The target is an OmpA family protein from Rhodospirillales. The site is an exposed strand and the helices and loops around it, and the binder is an 89-residue miniprotein.

Target sequence: MRLLSALLAASFMVLSPAAANTQSTGAHGATRTDLVVFDFDSAALTDRARQIIAEAANAPRAQTTRIEVTGHTDTVGSAAYNQGLSLRRAEAVARELEARGIPRSQMVIRGVGFSQPLVPTGPNVREPQNNRVEIVLR

Starting binder: MKIRIRIEIYDEETGDTYRVDVEYDTDTGEHLVNVFDPDGLSQAAKTPDEEAVREFLAEFFEDELASELLRIILRLVRGRRSGIVRLRV

Folding the sequences together gives this model.
């Protein structure tokens, strides 16, 4: 029991969010990545967003392809609020993908708040590029 | 109906506490998994795919612990039991 506890504690520090962030943002090695931008404090899809989603839904893919839909925010507002907003953005994109024929079973919908910015900023800074959803076909 | 699970994870060597909140929707088959680090920052994933749940957990925990967490989640979900589980690691 103690040996297992010690190993798990040490291993957790090695598998920190920094490593996960790098892998998520480094999805250039994945088959395809698309970005959908949102207005401040909004989870509503713009016309341009729907166009990008349509193109992603029509992209060639294997039957076993997993589609990760990850929502993000800028640093304005609380972490808890922005975690919720980021998830709502990802869900809006996922609903549109589903409407265009992508099964929910192929999707992983993620909300990470402002923990993985495209453009790093200080706290409480509006940054339009961070208000986004990333669609990654793997 | 929704099955709600909270797993509180206490690291005995560091004193850090992590939390994993899971909401399983029996109508859709989806797991909504929220991981809170010791500072209270969280990330979430929603998926019906059990292996994707393990992979998400493995972003925060060693593979062995991520697999154990999934086993706990699945046991409670299959038994239709909400509750709080406390682990010391």
């Amino acid at each position: 029991m103690r040996l297992l506890s010690a190993l798990l504690a040490a291993s957790f520090m090695v598998l920190s969010p920094a490593a996960a962030n790098t892998q998520s943002t480094g999805a250039h090695g994945a088959t395809r990545t698309d970005l959908v931008v949102f207005d401040f404090d909004s989870a509503a899809l713009t016309d341009r967003a729907r166009q990008i989603i349509a193109e992603a839904a029509n992209a060639p893919r294997a039957q076993t392809t997993r589609i990760e839909v990850t929502g993000h925010t800028d640093t304005v507002g609380s972490a808890a609020y922005n975690q919720g907003l980021s998830l709502r953005r990802a869900e809006a994109v996922a609903r549109e993908l589903e409407a265009r024929g992508i099964p929910r079973s192929q999707m992983v919908i993620r909300g990470v708040g402002f923990s993985q910015p495209l453009v790093p900023t200080g706290p409480n800074v509006r940054e339009p590029q961070n208000n986004r959803v990333e669609i990654v076909l793997r | 109906m929704k099955i709600r699970i909270r797993i509180e994870i206490y690291d005995e060597e560091t004193g850090d506490t992590y939390r994993v909140d899971v909401e399983y929707d029996t109508d859709t088959g989806e797991h909504l998994v929220n991981v809170f680090d010791p500072d209270g920052l969280s990330q979430a994933a929603k998926t019906p795919d059990e292996e994707a749940v393990r992979e998400f957990l493995a972003e925060f925990f060693e593979d062995e612990l991520a697999s154990e967490l999934l086993r706990i989640i699945l046991r409670l979900v299959r038994g239709r039991r909400s509750g709080i589980v406390r682990l010391r690691v």

In the starting design, the binder's fourth strand paired with the target's, making backbone hydrogen bonds from A44 to target G111 and from K46 to target I109. Salt bridges linked binder E30 to R104, K46 to E91, D49 and E55 to R66, and E59 to R110.

All structures and binding outcomes here were computed, not measured. Each design was made from, and compared with, the best one so far, called the parent. Replacements are always in the binder.

## Design 1: A45->L + D63->P

Binder A45, in the pairing strand, lightly touched target V108, I109 and R110, while D63, in the second helix, had no steady target contact. The design ranked far lower and gave no reliable pose. Leucine may have crowded the paired strands, or proline may have disrupted the helix.

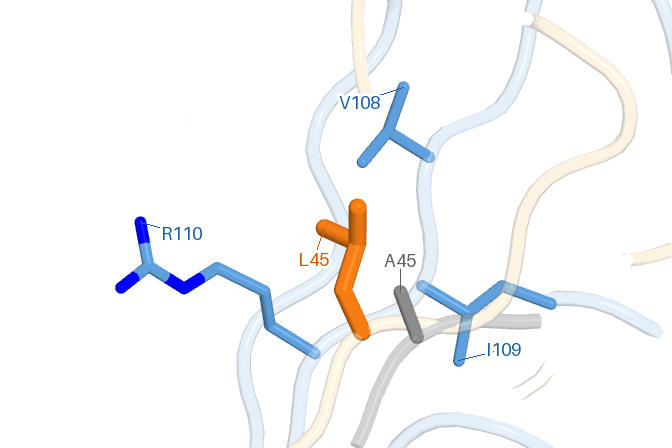
A45->L beside target V108, I109 and R110, with the old side chain gray, the new one orange and target residues blue. Here and below, any dashes link polar atoms that lie close in one sampled model; the text follows the consensus of the predictions, so the two can differ.

## Design 2: S42->K + K46->F

Binder S42 grazed target Q83 and V112, and K46 formed a salt bridge with E91 while lying near the like-charged R104. Together, the replacements were predicted to impair binding severely. In a shifted pose, K42 packed against Q83, and F46 against L87, E91 and I109. The backbone bond to I109 survived, but the added packing may not have repaid the lost salt bridge.

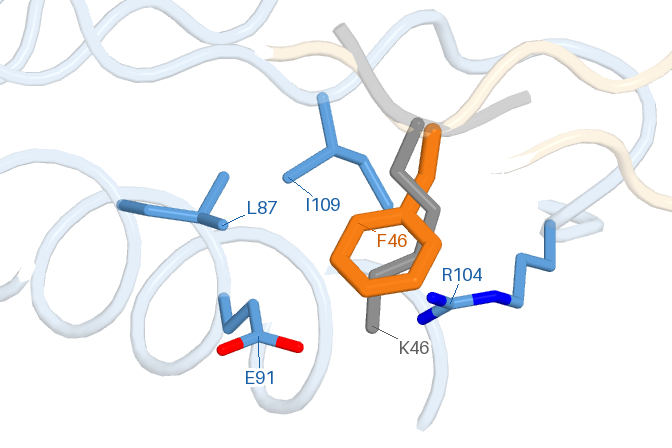
K46->F with target L87, E91, R104 and I109.

## Design 3: L32->R + Q43->F

L32, in the binder's third strand, just reached target L87. Q43 packed against target V112 and hydrogen-bonded to Q116. This pair ranked far lower, with no trustworthy pose. Arginine is a poor partner for leucine, and phenylalanine cannot make glutamine's hydrogen bond, so either could have been responsible.

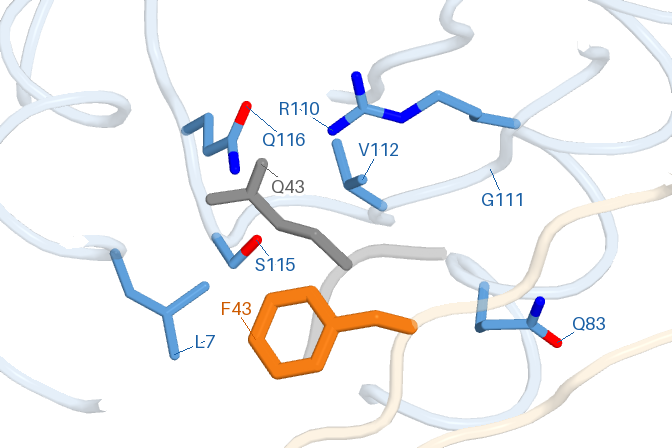
Q43->F amid target residues including V112, S115 and Q116.

## Design 4: E62->D

Binder loop residue E62 had no lasting contact with the target. Shortening it was predicted to be harmless, though no real help, and the parent stayed. The pose moved and D62 brushed target R2. Keeping the charge at such a loosely engaged position probably changed little.

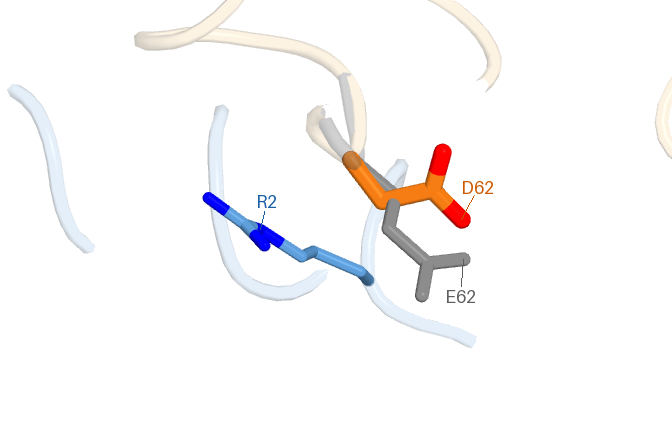
E62->D near target R2, with the old binder laid onto the new pose.

## Design 5: D49->K + E55->R

Binder D49, in a loop, and E55, in the first helix, both formed salt bridges with target R66. Reversing both charges was predicted to be very harmful, and no convincing pose emerged. Two attractions to the arginine had presumably become repulsions.

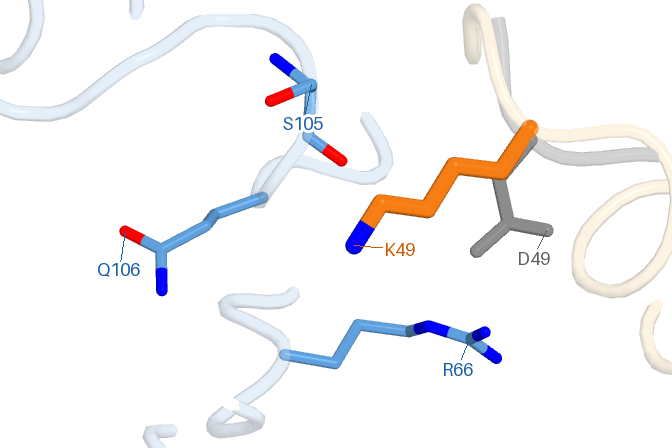
D49->K laid onto the parent's pose, with target R66, S105 and Q106.

## Design 6: N34->L

N34, in the binder's third strand, made marginal contact with target Q83. With leucine there, the design ranked far below the parent. L34 found no steady partner, although the pose shifted and binder A44 came to rest against target L87. A polar side chain may better suit the neighborhood of Q83, but the contacts hardly explain so large a drop.

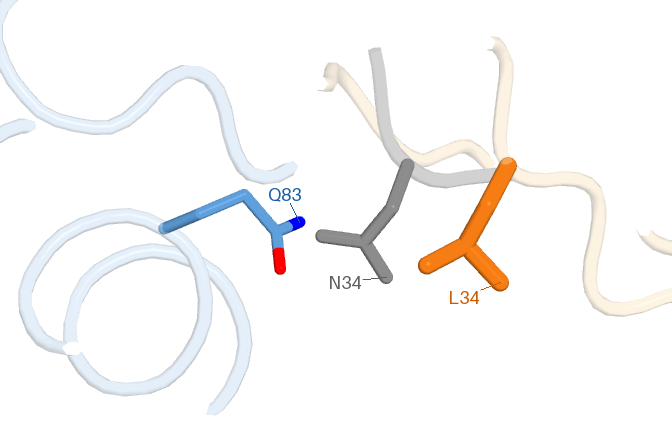
N34->L beside target Q83.

## Design 7: E59->R

From the binder's first helix, E59 made a salt bridge with target R110. Arginine was predicted to impair binding greatly. In the altered pose, R59 packed against target A6 and formed a new salt bridge with E68, but it also sat close to R110. That repulsion, replacing an attraction, likely outweighed the gains.

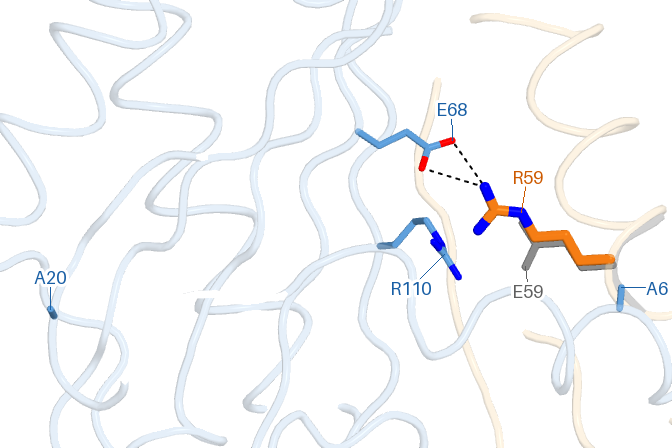
E59->R with target A6, A20, E68 and R110.

## Design 8: P48->W + E59->Y

Binder P48, just past the pairing strand, lightly touched target R104, S105 and M107, while E59 paired with R110. The combination ranked far lower. The pose changed, with W48 packing against R104 and I109 and Y59 only skimming M1 and Q116. Losing the R110 salt bridge again was a plausible cause, though the bulky tryptophan may have contributed.

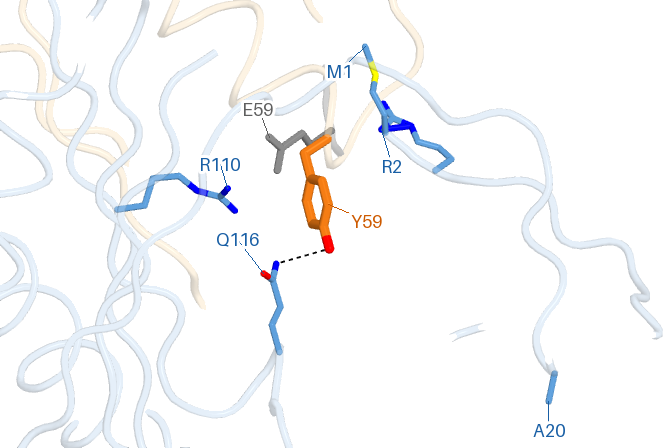
E59->Y among target residues including M1, R110 and Q116.

## Design 9: L41->I

L41, in the binder's pairing strand, had slight contact with target A79. Isoleucine was predicted to improve binding, and this design became the parent. I41 lightly touched both A79 and S115, and a shift in pose let binder Q43 pack against S115. Isoleucine branches close to the backbone and favors strands, so it may have steadied this segment.

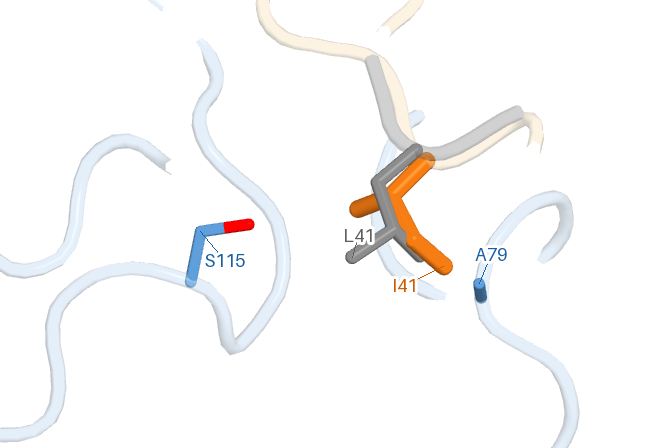
L41->I with target A79 and S115.

## Design 10: S42->Q

Next to the new isoleucine, binder S42 sat at the fringe of target Q83 and V112. Glutamine was predicted to be strongly harmful. Q42 packed against Q83, but the binder moved and Q43 lost its packing against S115. Lysine had also reached Q83 in design 2, suggesting that long side chains here push the strand out of place.

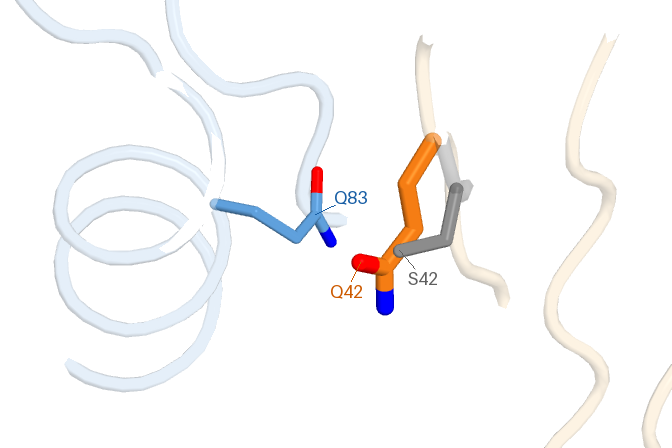
S42->Q beside target Q83.

## Design 11: D49->F

Binder D49 was one of the two acids paired with target R66. Replacing it alone put the design far lower in the ranking, without a dependable pose. Since E55 remained, the result suggested that one acid could not cover for the other, although the ring's bulk may also have mattered.

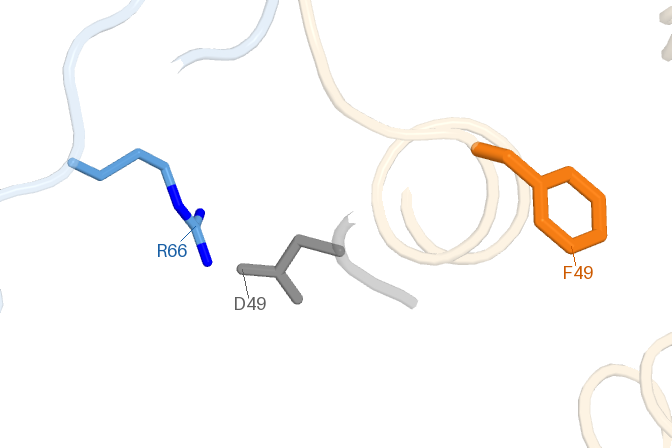
D49->F laid onto the parent's pose, next to target R66.

## Design 12: A45->V + D63->R

Binder A45 grazed target V108, I109 and R110, and D63 had no stable partner on the target. The pair was predicted to impair binding sharply. V45 packed against R110, while R63 remained unengaged. The shifted binder gained contacts, including a hydrogen bond from T47 to the backbone of target M107, but Q43 lost its packing against S115. Valine may have displaced the strand, though the charge reversal could not be ruled out.

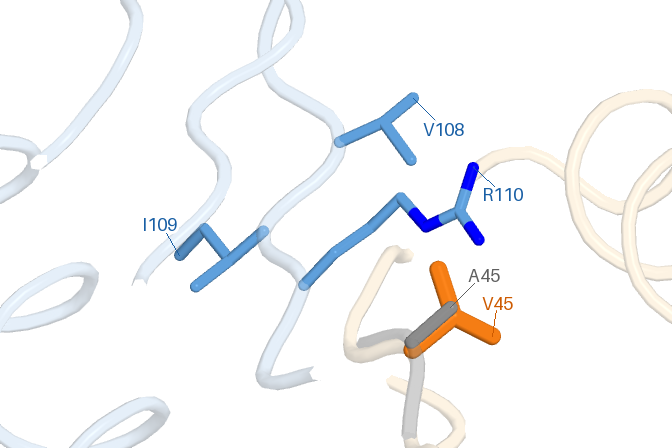
A45->V with target V108, I109 and R110.

## Design 13: D63->E

In the binder's second helix, D63 held no consistent contact with the target. Glutamate ranked about level with the parent, which was kept. The pose shifted, but E63 found no partner either, as might be expected of a similar acid outside the interface.

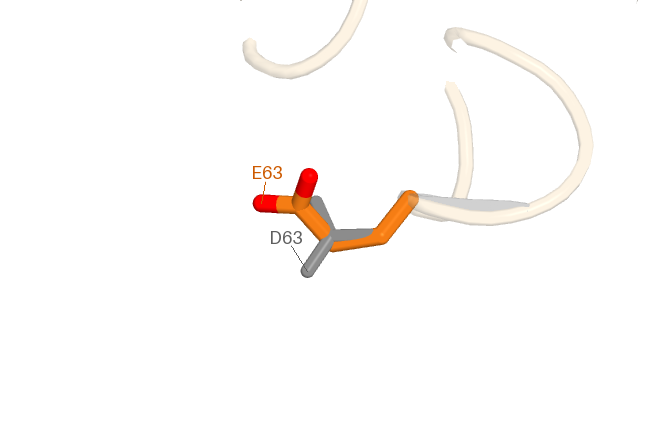
D63->E, with the old binder laid onto the new pose and no target residue close enough to draw.

## Design 14: N34->P

Binder N34 lay just within reach of target Q83. Proline was predicted to do great harm, and the binder could not be placed with confidence. Lacking a backbone amide hydrogen, proline probably disturbed the binder's own sheet.

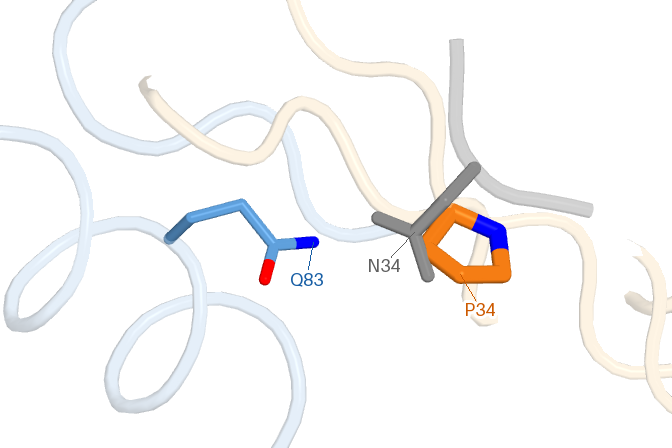
N34->P laid onto the parent's pose, near target Q83.

## Design 15: L32->F + N34->E

These neighbors on the binder's third strand made only glancing contacts, L32 with target L87 and N34 with Q83. The design ranked higher and became the new parent. F32 packed against L87, while E34 kept a light, polar presence near Q83. As the pose adjusted, binder P48 packed against target S105, and A52 against R66. The larger ring may have filled a hydrophobic gap, but neither replacement was tested alone.

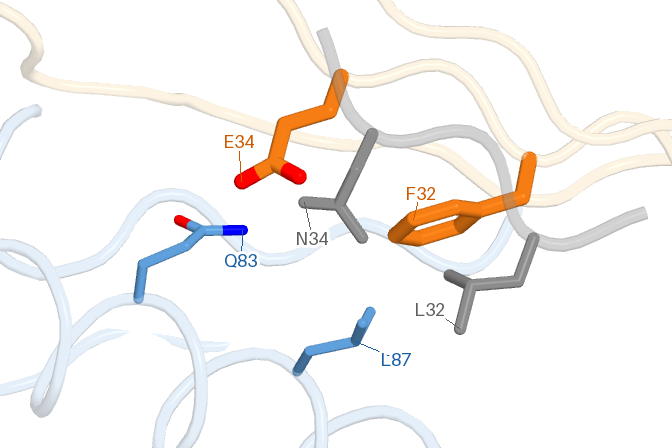
L32->F + N34->E with target Q83 and L87.

## Design 16: A44->S + A45->V

Binder A44 made a backbone hydrogen bond with target G111, and A45 sat lightly against V108, I109 and R110. Replacing both was predicted to be highly harmful. S44 kept the backbone bond and added a hydrogen bond to Q83, and V45 packed against R110. Binder A52, however, moved from target R66 to V108, hinting that the larger side chains had changed how the binder sat.

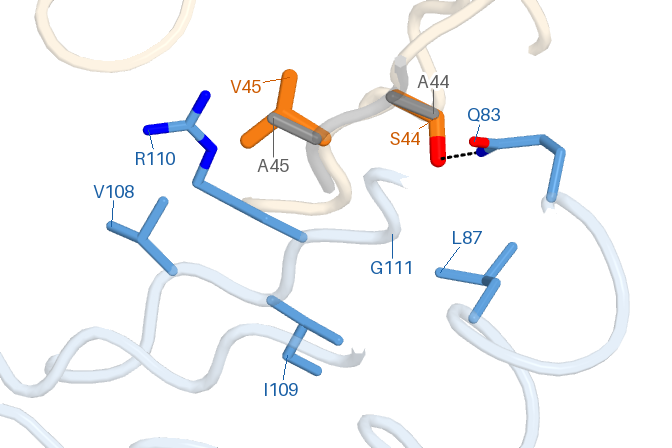
A44->S + A45->V with target Q83, L87 and V108 through G111.

## Design 17: A45->T

The methyl group of binder A45 only brushed the target strand from V108 to R110. Threonine ranked far lower. It hydrogen-bonded to the backbone of I109, yet binder A52 again left R66 for V108. A branched side chain seemed too large here, even with a bond to offer.

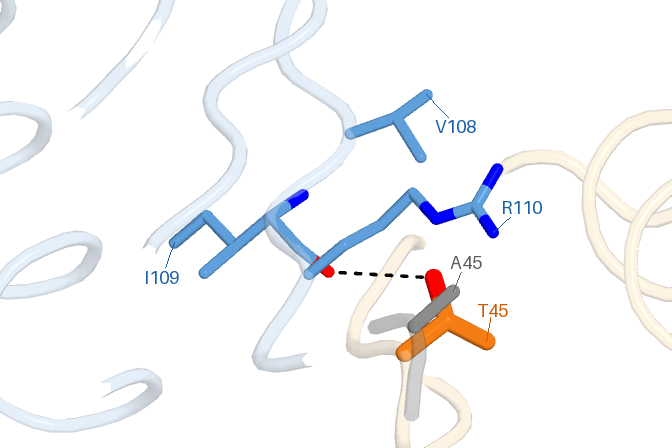
A45->T beside target V108, I109 and R110.

## Design 18: A45->V

Binder A45, with its faint contacts to target V108, I109 and R110, was this time changed to valine alone. The replacement was predicted to impair binding. V45 packed against R110 and binder T47 bonded to the M107 backbone, but A52 once more traded R66 for V108. The drop was smaller than in design 16, suggesting that S44 had added a cost of its own. Every larger residue tried at position 45 appeared in a lower-ranked design, consistent with a tight space.

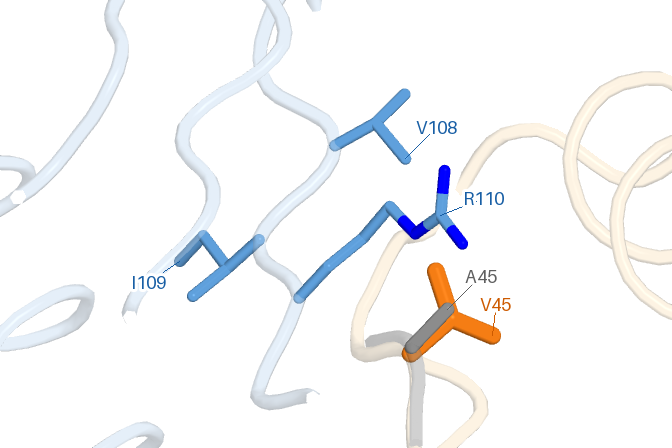
A45->V alone, with target V108, I109 and R110.

## What the predictions favor

The best design overall was design 15, carrying L32->F + N34->E + L41->I. It ranked far higher than the start, with a confidently predicted interface.

Final binder: MKIRIRIEIYDEETGDTYRVDVEYDTDTGEHFVEVFDPDGISQAAKTPDEEAVREFLAEFFEDELASELLRIILRLVRGRRSGIVRLRV

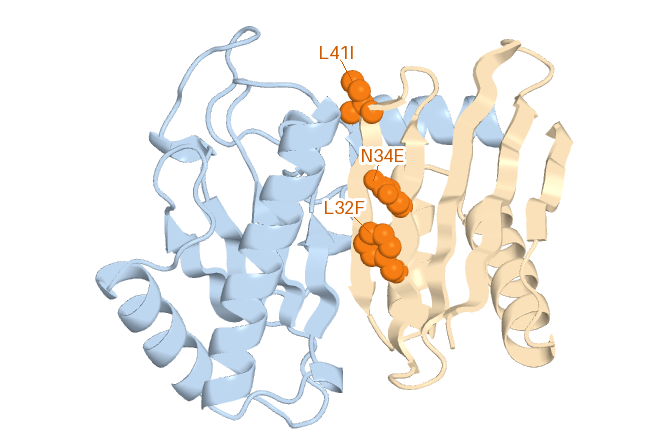
The final complex, with the target pale blue, the binder pale orange and side chains that differ from the start as orange spheres.

The predictions favor a binder strand paired closely with target I109 and G111. Along it, they prefer isoleucine at 41 and small residues at 42, 44 and 45. Binder Q43 against target V112, S115 and Q116, and K46 opposite E91, look worth keeping, although each was only changed alongside another residue.

Around that strand, the models favor acids facing the target's arginines: D49 and E55 for R66, E59 for R110, and the untested E30 for R104. Phenylalanine at 32, against target L87, was favored together with a polar glutamate at 34. Binder I9, Y18, F61 and V89 also packed around target L3 in the final model, but were never varied.

The changes to avoid, by these predictions, are removing or reversing the acids at 49 and 59, putting leucine or proline at 34, and enlarging the small strand residues, even when that adds a contact.